A proline at the start of a helix, beside a β-sheet, is the landmark of this site on a NUDIX hydrolase from Actinomycetota. The site also takes in an arginine-rich helical region, and its partner is a 65-residue minibinder. All structures and outcomes here are computed predictions, which real binding may not follow.

Target sequence: MIGAVHHALLRAFRRLPVRGRRFVVRRLAPSFTVGSVCVIERSDGAILLLRLSYRDGWGLPGGLLKRGETPIDAARREADEETSLDIETLGEPAVVVEAAKRRIDIVFRCRPRRGTPTTAHTRTPEVVDLDWFPHGDLPRLQEEAATALAALSRTEESGGTGSDDQTPSSWPAG

Starting binder, the initial working design: MKFYKLESENGDEIEFESLEEAQEFFEELFGDDEDEFHVLVLFSEDGEQVVLLMIAGELFVYPVN

Modelled complex:
Amino acid sequence: MIGAVHHALLRAFRRLPVRGRRFVVRRLAPSFTVGSVCVIERSDGAILLLRLSYRDGWGLPGGLLKRGETPIDAARREADEETSLDIETLGEPAVVVEAAKRRIDIVFRCRPRRGTPTTAHTRTPEVVDLDWFPHGDLPRLQEEAATALAALSRTEESGGTGSDDQTPSSWPAG
Amino acid sequence: MKFYKLESENGDEIEFESLEEAQEFFEELFGDDEDEFHVLVLFSEDGEQVVLLMIAGELFVYPVN
């Protein structure tokens, strides 16, 4: 009985004109904010972290998408604004969905573009500190930063080998 | 055959027979909207999530691992 009612509703929905379908979807789909987050790695494996004047702990460069920006565009803009680095992205991003907060972060593994400076400095007043940290010796992280790093690590494991227990080799040199 | 469902605050769902069907649905609804971005979060039968993002008529598909 319940299944038949759900199938009938789905068929009725698909018969609606586009405007009607948009109306229904807007009522049903939760509103989300979308941001880009940059995990910028130096050639020695250190990652770039920043501190904001209004938050505790170290965070990752990033911010919300502006109108018309792709996630990659936003990542590059925020890295430039917050760290003055010209970055390129590596591989597929990780995605963090926090439904309770109605937030999606697209997490990019990045490096400074070859042939550009790797000295980071901010032009953003809210950023009060920038530093590189060895991957095995990270400071106290903001919750979002820790979640983003974990998500990116899982994506790298899934995409690489299909290994079961541990990564069989050392970290990649680059 | 995988099914992707539109997540709703009210618990209502729309099922798709495939990710391709969900993409076509999303493009038909929002592909001509150049003013805002649009987001759908889908679940597969396997419990995996996929995020569809539409920006100025360009569709991005992000599996959530």
């Amino acid at each position: 009985m319940i299944g038949a009612v759900h199938h009938a509703l789905l068929r009725a929905f698909r018969r609606l004109p586009v405007r009607g379908r948009r109306f229904v979807v807007r009522r049903l789909a939760p509103s989300f904010t979308v941001g880009s987050v940059c995990v910028i790695e130096r050639s020695d494996g250190a990652i770039l972290l920043l501190r904001l004047s209004y938050r505790d702990g170290w965070g990752l460069p990033g911010g919300l998408l502006k109108r018309g920006e792709t996630p990659i565009d936003a990542a590059r803009r925020e890295a430039d604004e917050e760290t003055s680095l010209d970055i390129e992205t590596l591989g597929e991003p990780a995605v963090v969905v926090e439904a309770a907060k109605r937030r999606i972060d697209i997490v990019f593994r990045c490096r400074p573009r070859r042939g550009t400076p790797t000295t980071a400095h901010t032009r953003t007043p809210e950023v009060v500190d920038l530093d590189w940290f060895p991957h095995g010796d990270l400071p106290r992280l903001q919750e979002e930063a820790a979640t983003a790093l974990a998500a990116l690590s899982r994506t790298e494991e899934s995409g690489g080998t299909g290994s079961d227990d541990q990564t069989p080799s050392s970290w990649p040199a680059g | 055959m995988k099914f992707y469902k539109l997540e709703s605050e009210n618990g209502d769902e729309i099922e798709f027979e495939s990710l391709e069907e969900a993409q076509e649905f999303f493009e038909e609804l929002f592909g001509d909207d150049e003013d805002e971005f649009h987001v759908l979060v889908l679940f597969s039968e396997d419990g995996e999530q996929v995020v569809l993002l539409m920006i100025a008529g360009e569709l991005f598909v992000y599996p959530v691992n």

The binder's helix lays F25, L29 and F30 against target V25 and its neighbours. Its later strands cover the target's sheet and that proline, P71.

Under L53H and I55L, predicted binding to the target is far worse. In the starting design, binder L53 rests on target P71 and I55 on target G68 and E69, but the candidate cannot be placed reliably. A polar histidine may suit the proline poorly, though the swaps are not tested separately.

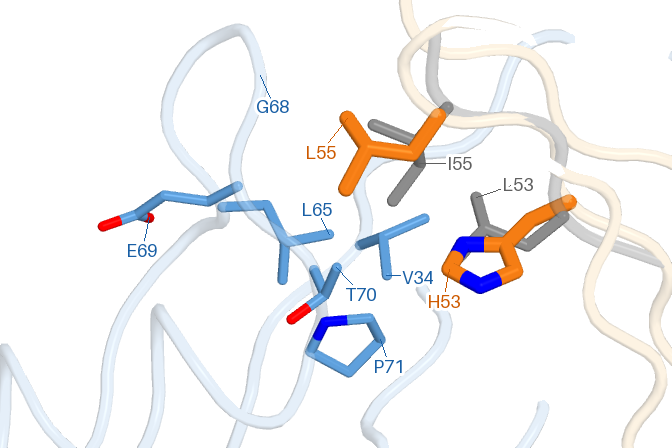
L53H and I55L laid onto the earlier pose near target G68, E69 and P71, with old side chains gray, new ones orange and target residues blue. Only one of the repeated predictions is pictured each time, with dashes for its possible hydrogen bonds; the text goes by what most predictions agree on, which may be fewer bonds.

The next candidate carries E13V and F37M, and it is predicted to bind more tightly than the working design. Binder V13 grazes target H6 as well as L10, while M37, in a loop, keeps the phenylalanine's contact with target V34. Less charge near a leucine or a more pliable side chain could help, but the contacts hardly change. Both swaps are kept.

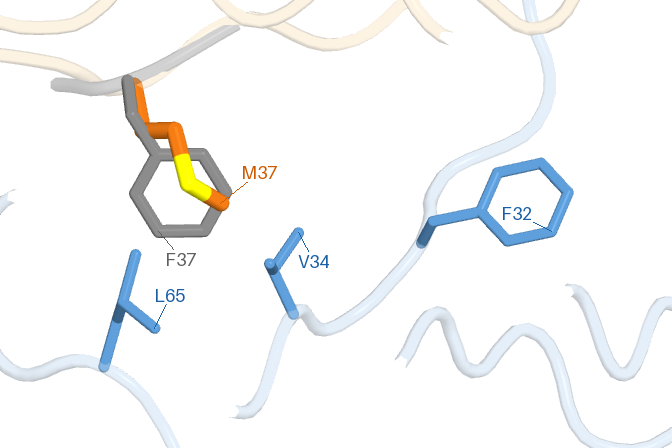
F37M beside target F32, V34 and L65.

Should V51H be adopted, the target is expected to be held far more weakly. Binder V51, on the fourth strand, sits against target I104, and with histidine no dependable pose emerges. A larger, polar ring probably cannot settle into this hydrophobic contact.

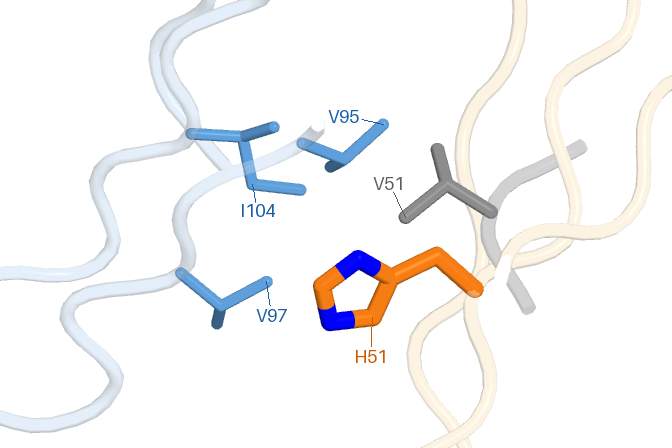
V51H with target V95, V97 and I104.

Under E7K, modelled binding is essentially unaffected. Glutamate and lysine alike only brush target P30, which suggests that charge matters little at this spot on the binder's first strand. The working design keeps E7.

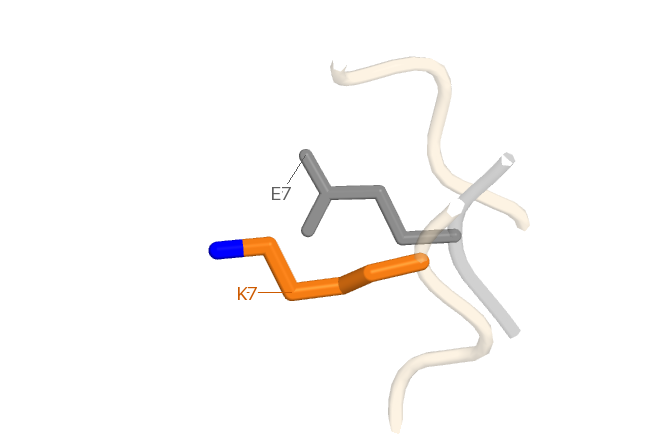
E7K, with no target residue near enough to be drawn.

With E9D, the candidate is computed to bind about as tightly as the working design. The shorter aspartate gives up packing against target R102 but retains the salt bridge, so either acid seems to serve in this loop. The swap is set aside.

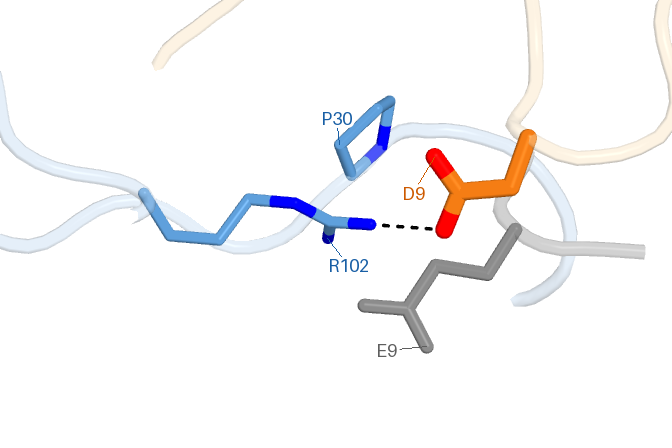
E9D beside target P30 and R102.

Should Y62V be adopted, the predicted hold on the target is far weaker. From the binder's fifth strand, tyrosine spans target P71, P93, V95 and I106, whereas valine reaches only V95. Binder V51 and L53 also lose their partners, and new contacts from M37, V39 and I55 do not compensate. The large ring appears to fill a hydrophobic hollow and seat the neighbouring strand.

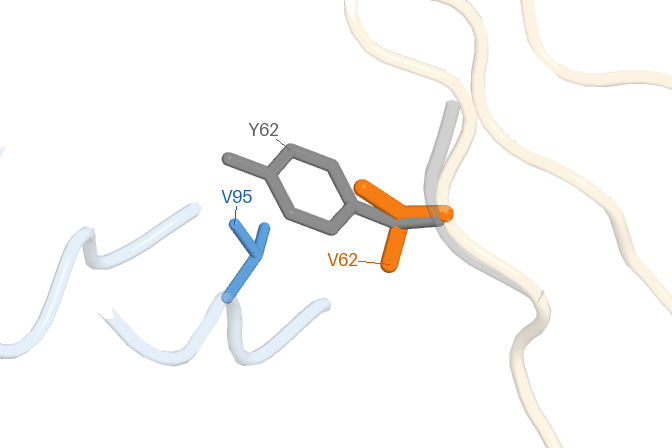
Y62V with target V95, the old binder laid onto the new pose.

Under N65L, predicted binding stays about the same. The binder's last residue still lies against target T155 and adds a backbone hydrogen bond to R154, while binder L29 loses touch with target V18. These small changes may offset each other, and N65 stays.

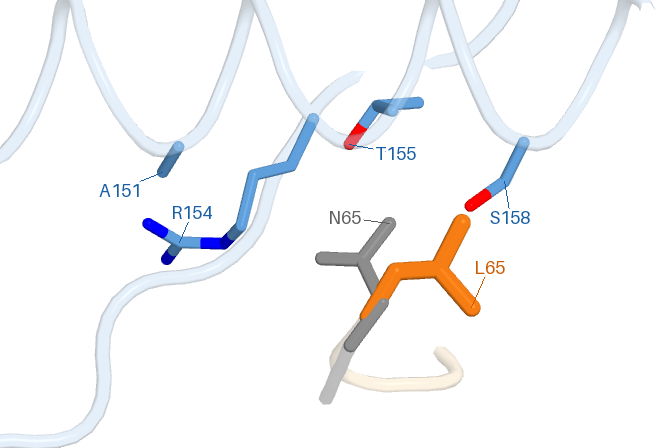
N65L among target A151, R154, T155 and S158.

Here it is E15L and E28V that are evaluated, and the modelled binder is about as tight as the working design. Binder residue 15 trades a backbone hydrogen bond to target R14 for packing on I2. Binder residue 28 leaves target V18 and its salt bridge with R21 to lie against R14. The pose shifts: binder E21 loses its bridge to target R14, and binder S8 gains a backbone hydrogen bond with target L28. This side of the interface seems to allow alternative arrangements. Neither swap is kept.

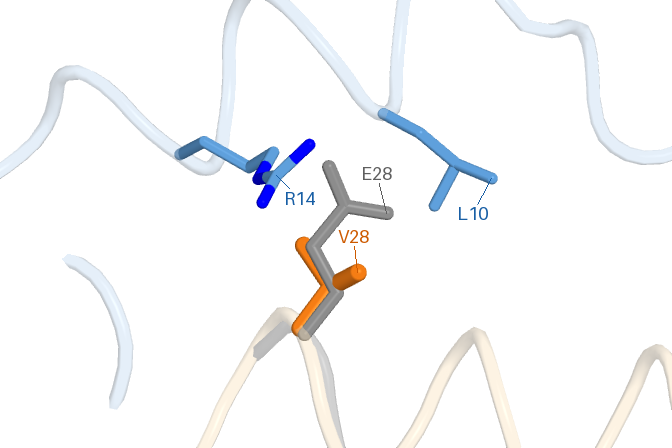
E28V near target L10 and R14, the old binder laid onto the new pose.

Should I14L and N65P be adopted, the target is expected to be held more weakly. Binder I14 presses on target F13, whereas leucine only skims L10 and V25. Proline gives up the terminal contact with target T155. The binder's helix also loses target V18, and binder E15 its hydrogen bond to target R14. Both swapped positions shed packing, so either could be responsible.

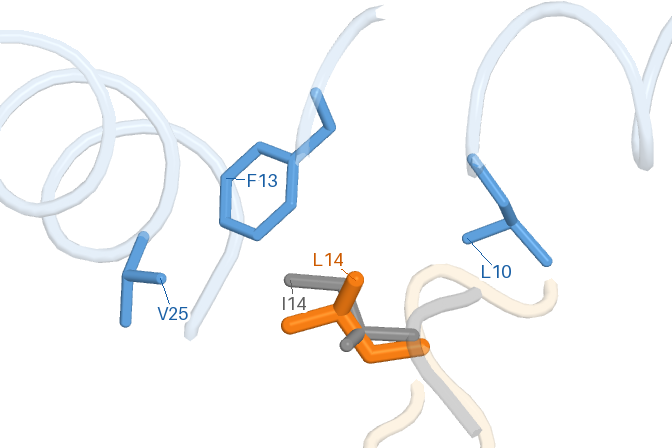
I14L with target L10, F13 and V25.

Under D33E and Q49K, computed binding is worse. The longer acid in the binder's loop pairs with target R22 as well as R26, and residue 49 remains at the fringe of target V97, which binder V64 now contacts. These apparent gains do not explain the result, and they show that an extra salt bridge guarantees nothing.

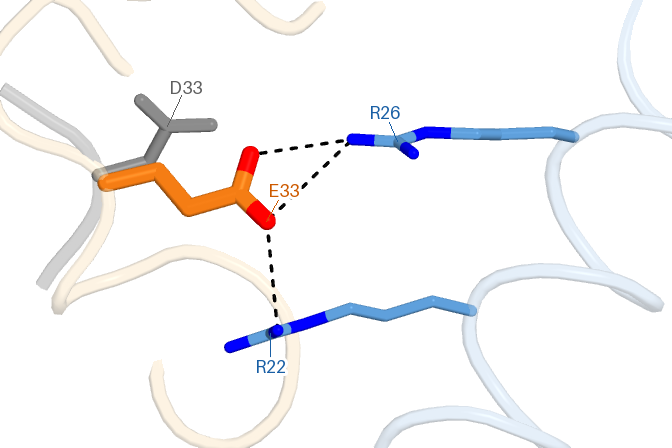
D33E beside target R22 and R26.

The candidate with L40H and F60L is predicted to be a looser binder than the working design. Binder residue 40 stays marginal to target V25 and A29, while residue 60 moves from target T70 to P71. Binder V39 and I55 gain contacts, but others with target R14 and V18 disappear. Either the lost aromatic ring or a polar group in a hydrophobic strand could account for the decline.

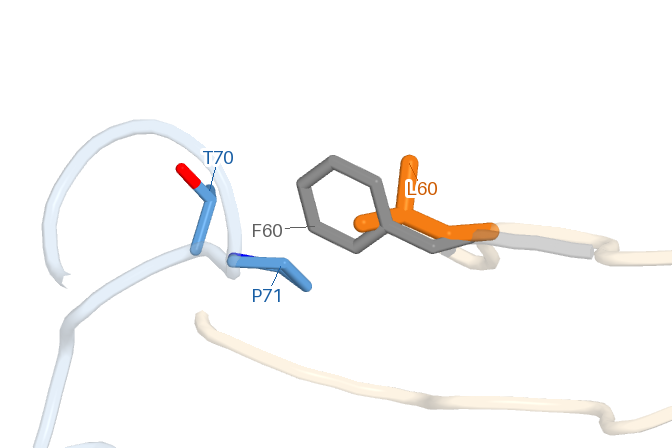
F60L with target T70 and P71.

Should I14M and Y62F be adopted, the modelled hold on the target is far weaker. Methionine still meets target F13. Phenylalanine keeps target P93, V95 and I106 and picks up W171, but loses P71, and binder E15 drops its hydrogen bond to target R14. Y62V also lost P71, so the reach of the tyrosine hydroxyl may matter, although I14M could share the blame.

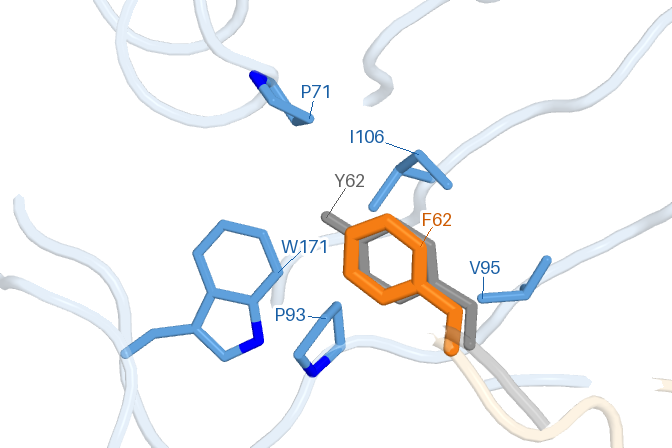
Y62F among target P71, P93, V95, I106 and W171.

Under V41L and F43E, predicted binding is better. On the binder's third strand, leucine keeps the contact with target F32 and extends to V97, which binder V64 now touches too. Binder residue 43 has no lasting contact in either form. Fuller hydrophobic packing is a plausible reason, but an indirect effect of the glutamate cannot be excluded. Both swaps enter the working design.

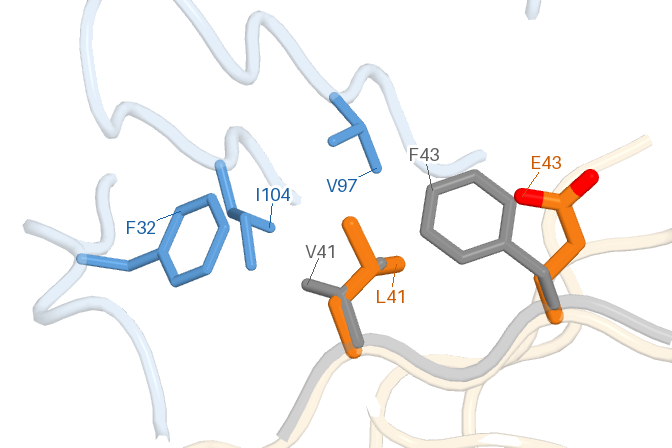
V41L and F43E near target F32, V97 and I104.

When L53V and N65Y are evaluated, the binder is computed to be looser than the working design. Tyrosine keeps the backbone hydrogen bond to target R154 and spreads over R154, T155 and S158, though it lacks asparagine's hydrogen bond to T155. Valine no longer reaches target P71, and binder I55 and V64 lose target G68 and V97 respectively. The packing gained at the terminus may be too little to repay these losses.

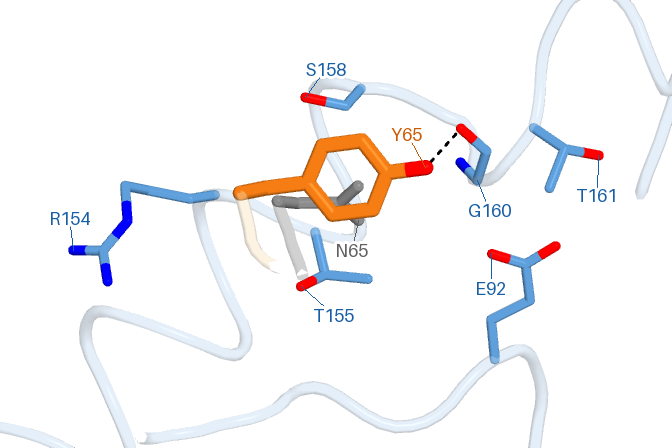
N65Y with target R154, T155, S158 and their neighbours.

Should F16H and L53Y be adopted, the target is expected to be held far more weakly. Binder residue 16 loses only a glancing contact with target R14. Tyrosine keeps target P71, adds L65 and hydrogen-bonds to the backbone of E69, which binder I55 no longer touches. The contacts do not explain so large a drop; the ring may crowd the target's loop, or histidine may unsettle the binder's own fold.

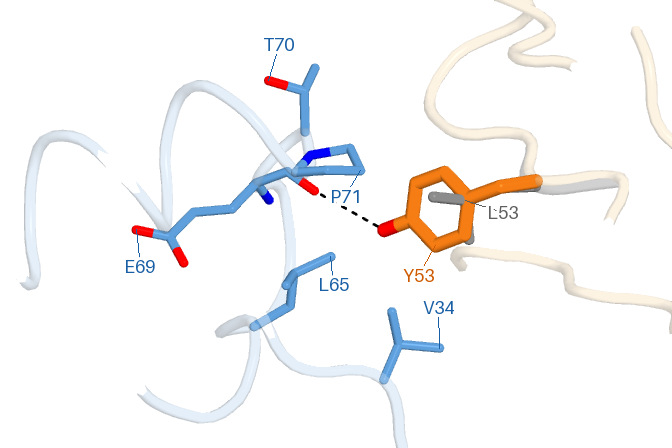
L53Y among target V34, L65, E69, T70 and P71.

Under S8L, modelled binding is better. Serine touches target L28, while leucine covers both L28 and A29. The adjacent binder E9 now packs against target L28 and P30 and forms a backbone-to-backbone hydrogen bond with L28. The larger nonpolar side chain probably draws this edge of the binder close enough for the main chains to pair. The swap is kept.

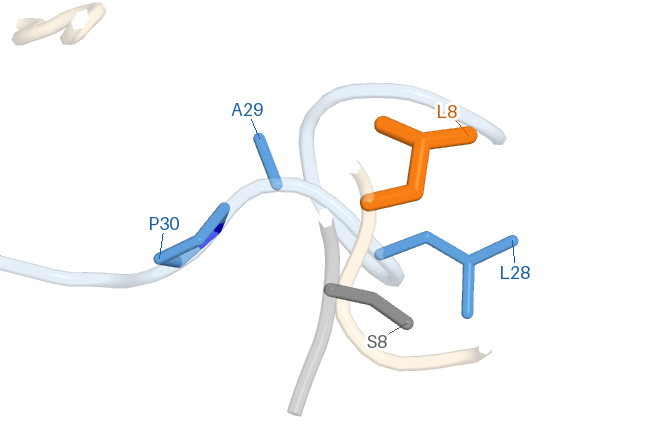
S8L beside target L28, A29 and P30.

The best design overall combines S8L, E13V, F37M, V41L and F43E. It is predicted to bind far better than the starting design, with a confidently modelled interface.

Final sequence: MKFYKLELENGDVIEFESLEEAQEFFEELFGDDEDEMHVLLLESEDGEQVVLLMIAGELFVYPVN

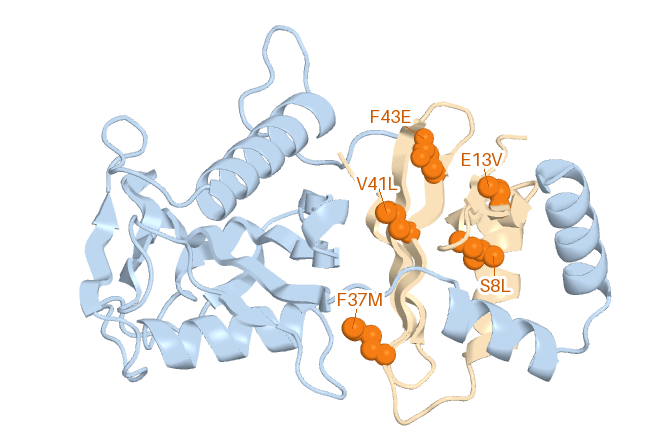
The final complex, with the target pale blue, the binder pale orange and side chains that differ from the start as orange spheres.

The predictions favor a binder that presents a closely fitted hydrophobic sheet to this target. Binder Y62 spans target P71, P93, V95 and I106, a small nonpolar V51 meets target I104, and L53 lies on target V34 and P71, with binder I55 and F60 covering the adjoining loop. Leucine is favored at binder position 8, against target L28 and A29. Binder L41 and M37 extend the nonpolar surface, though each is supported only as part of a pair of swaps.

Along the target's helical region, the favored design keeps hydrophobic I14, F25, L29 and F30. At the rim, binder acids E9, E28, D33 and E36 face target arginines, and there is some latitude at binder positions 7, 9, 15 and 28.

The clearest things to avoid are histidine at binder position 51 and a small side chain such as valine at 62. Every candidate that replaces binder L53 or I14 also fares worse, always alongside another swap. In these predictions, preserving the size and shape of the central hydrophobic side chains appears to matter more than adding salt bridges or terminal contacts.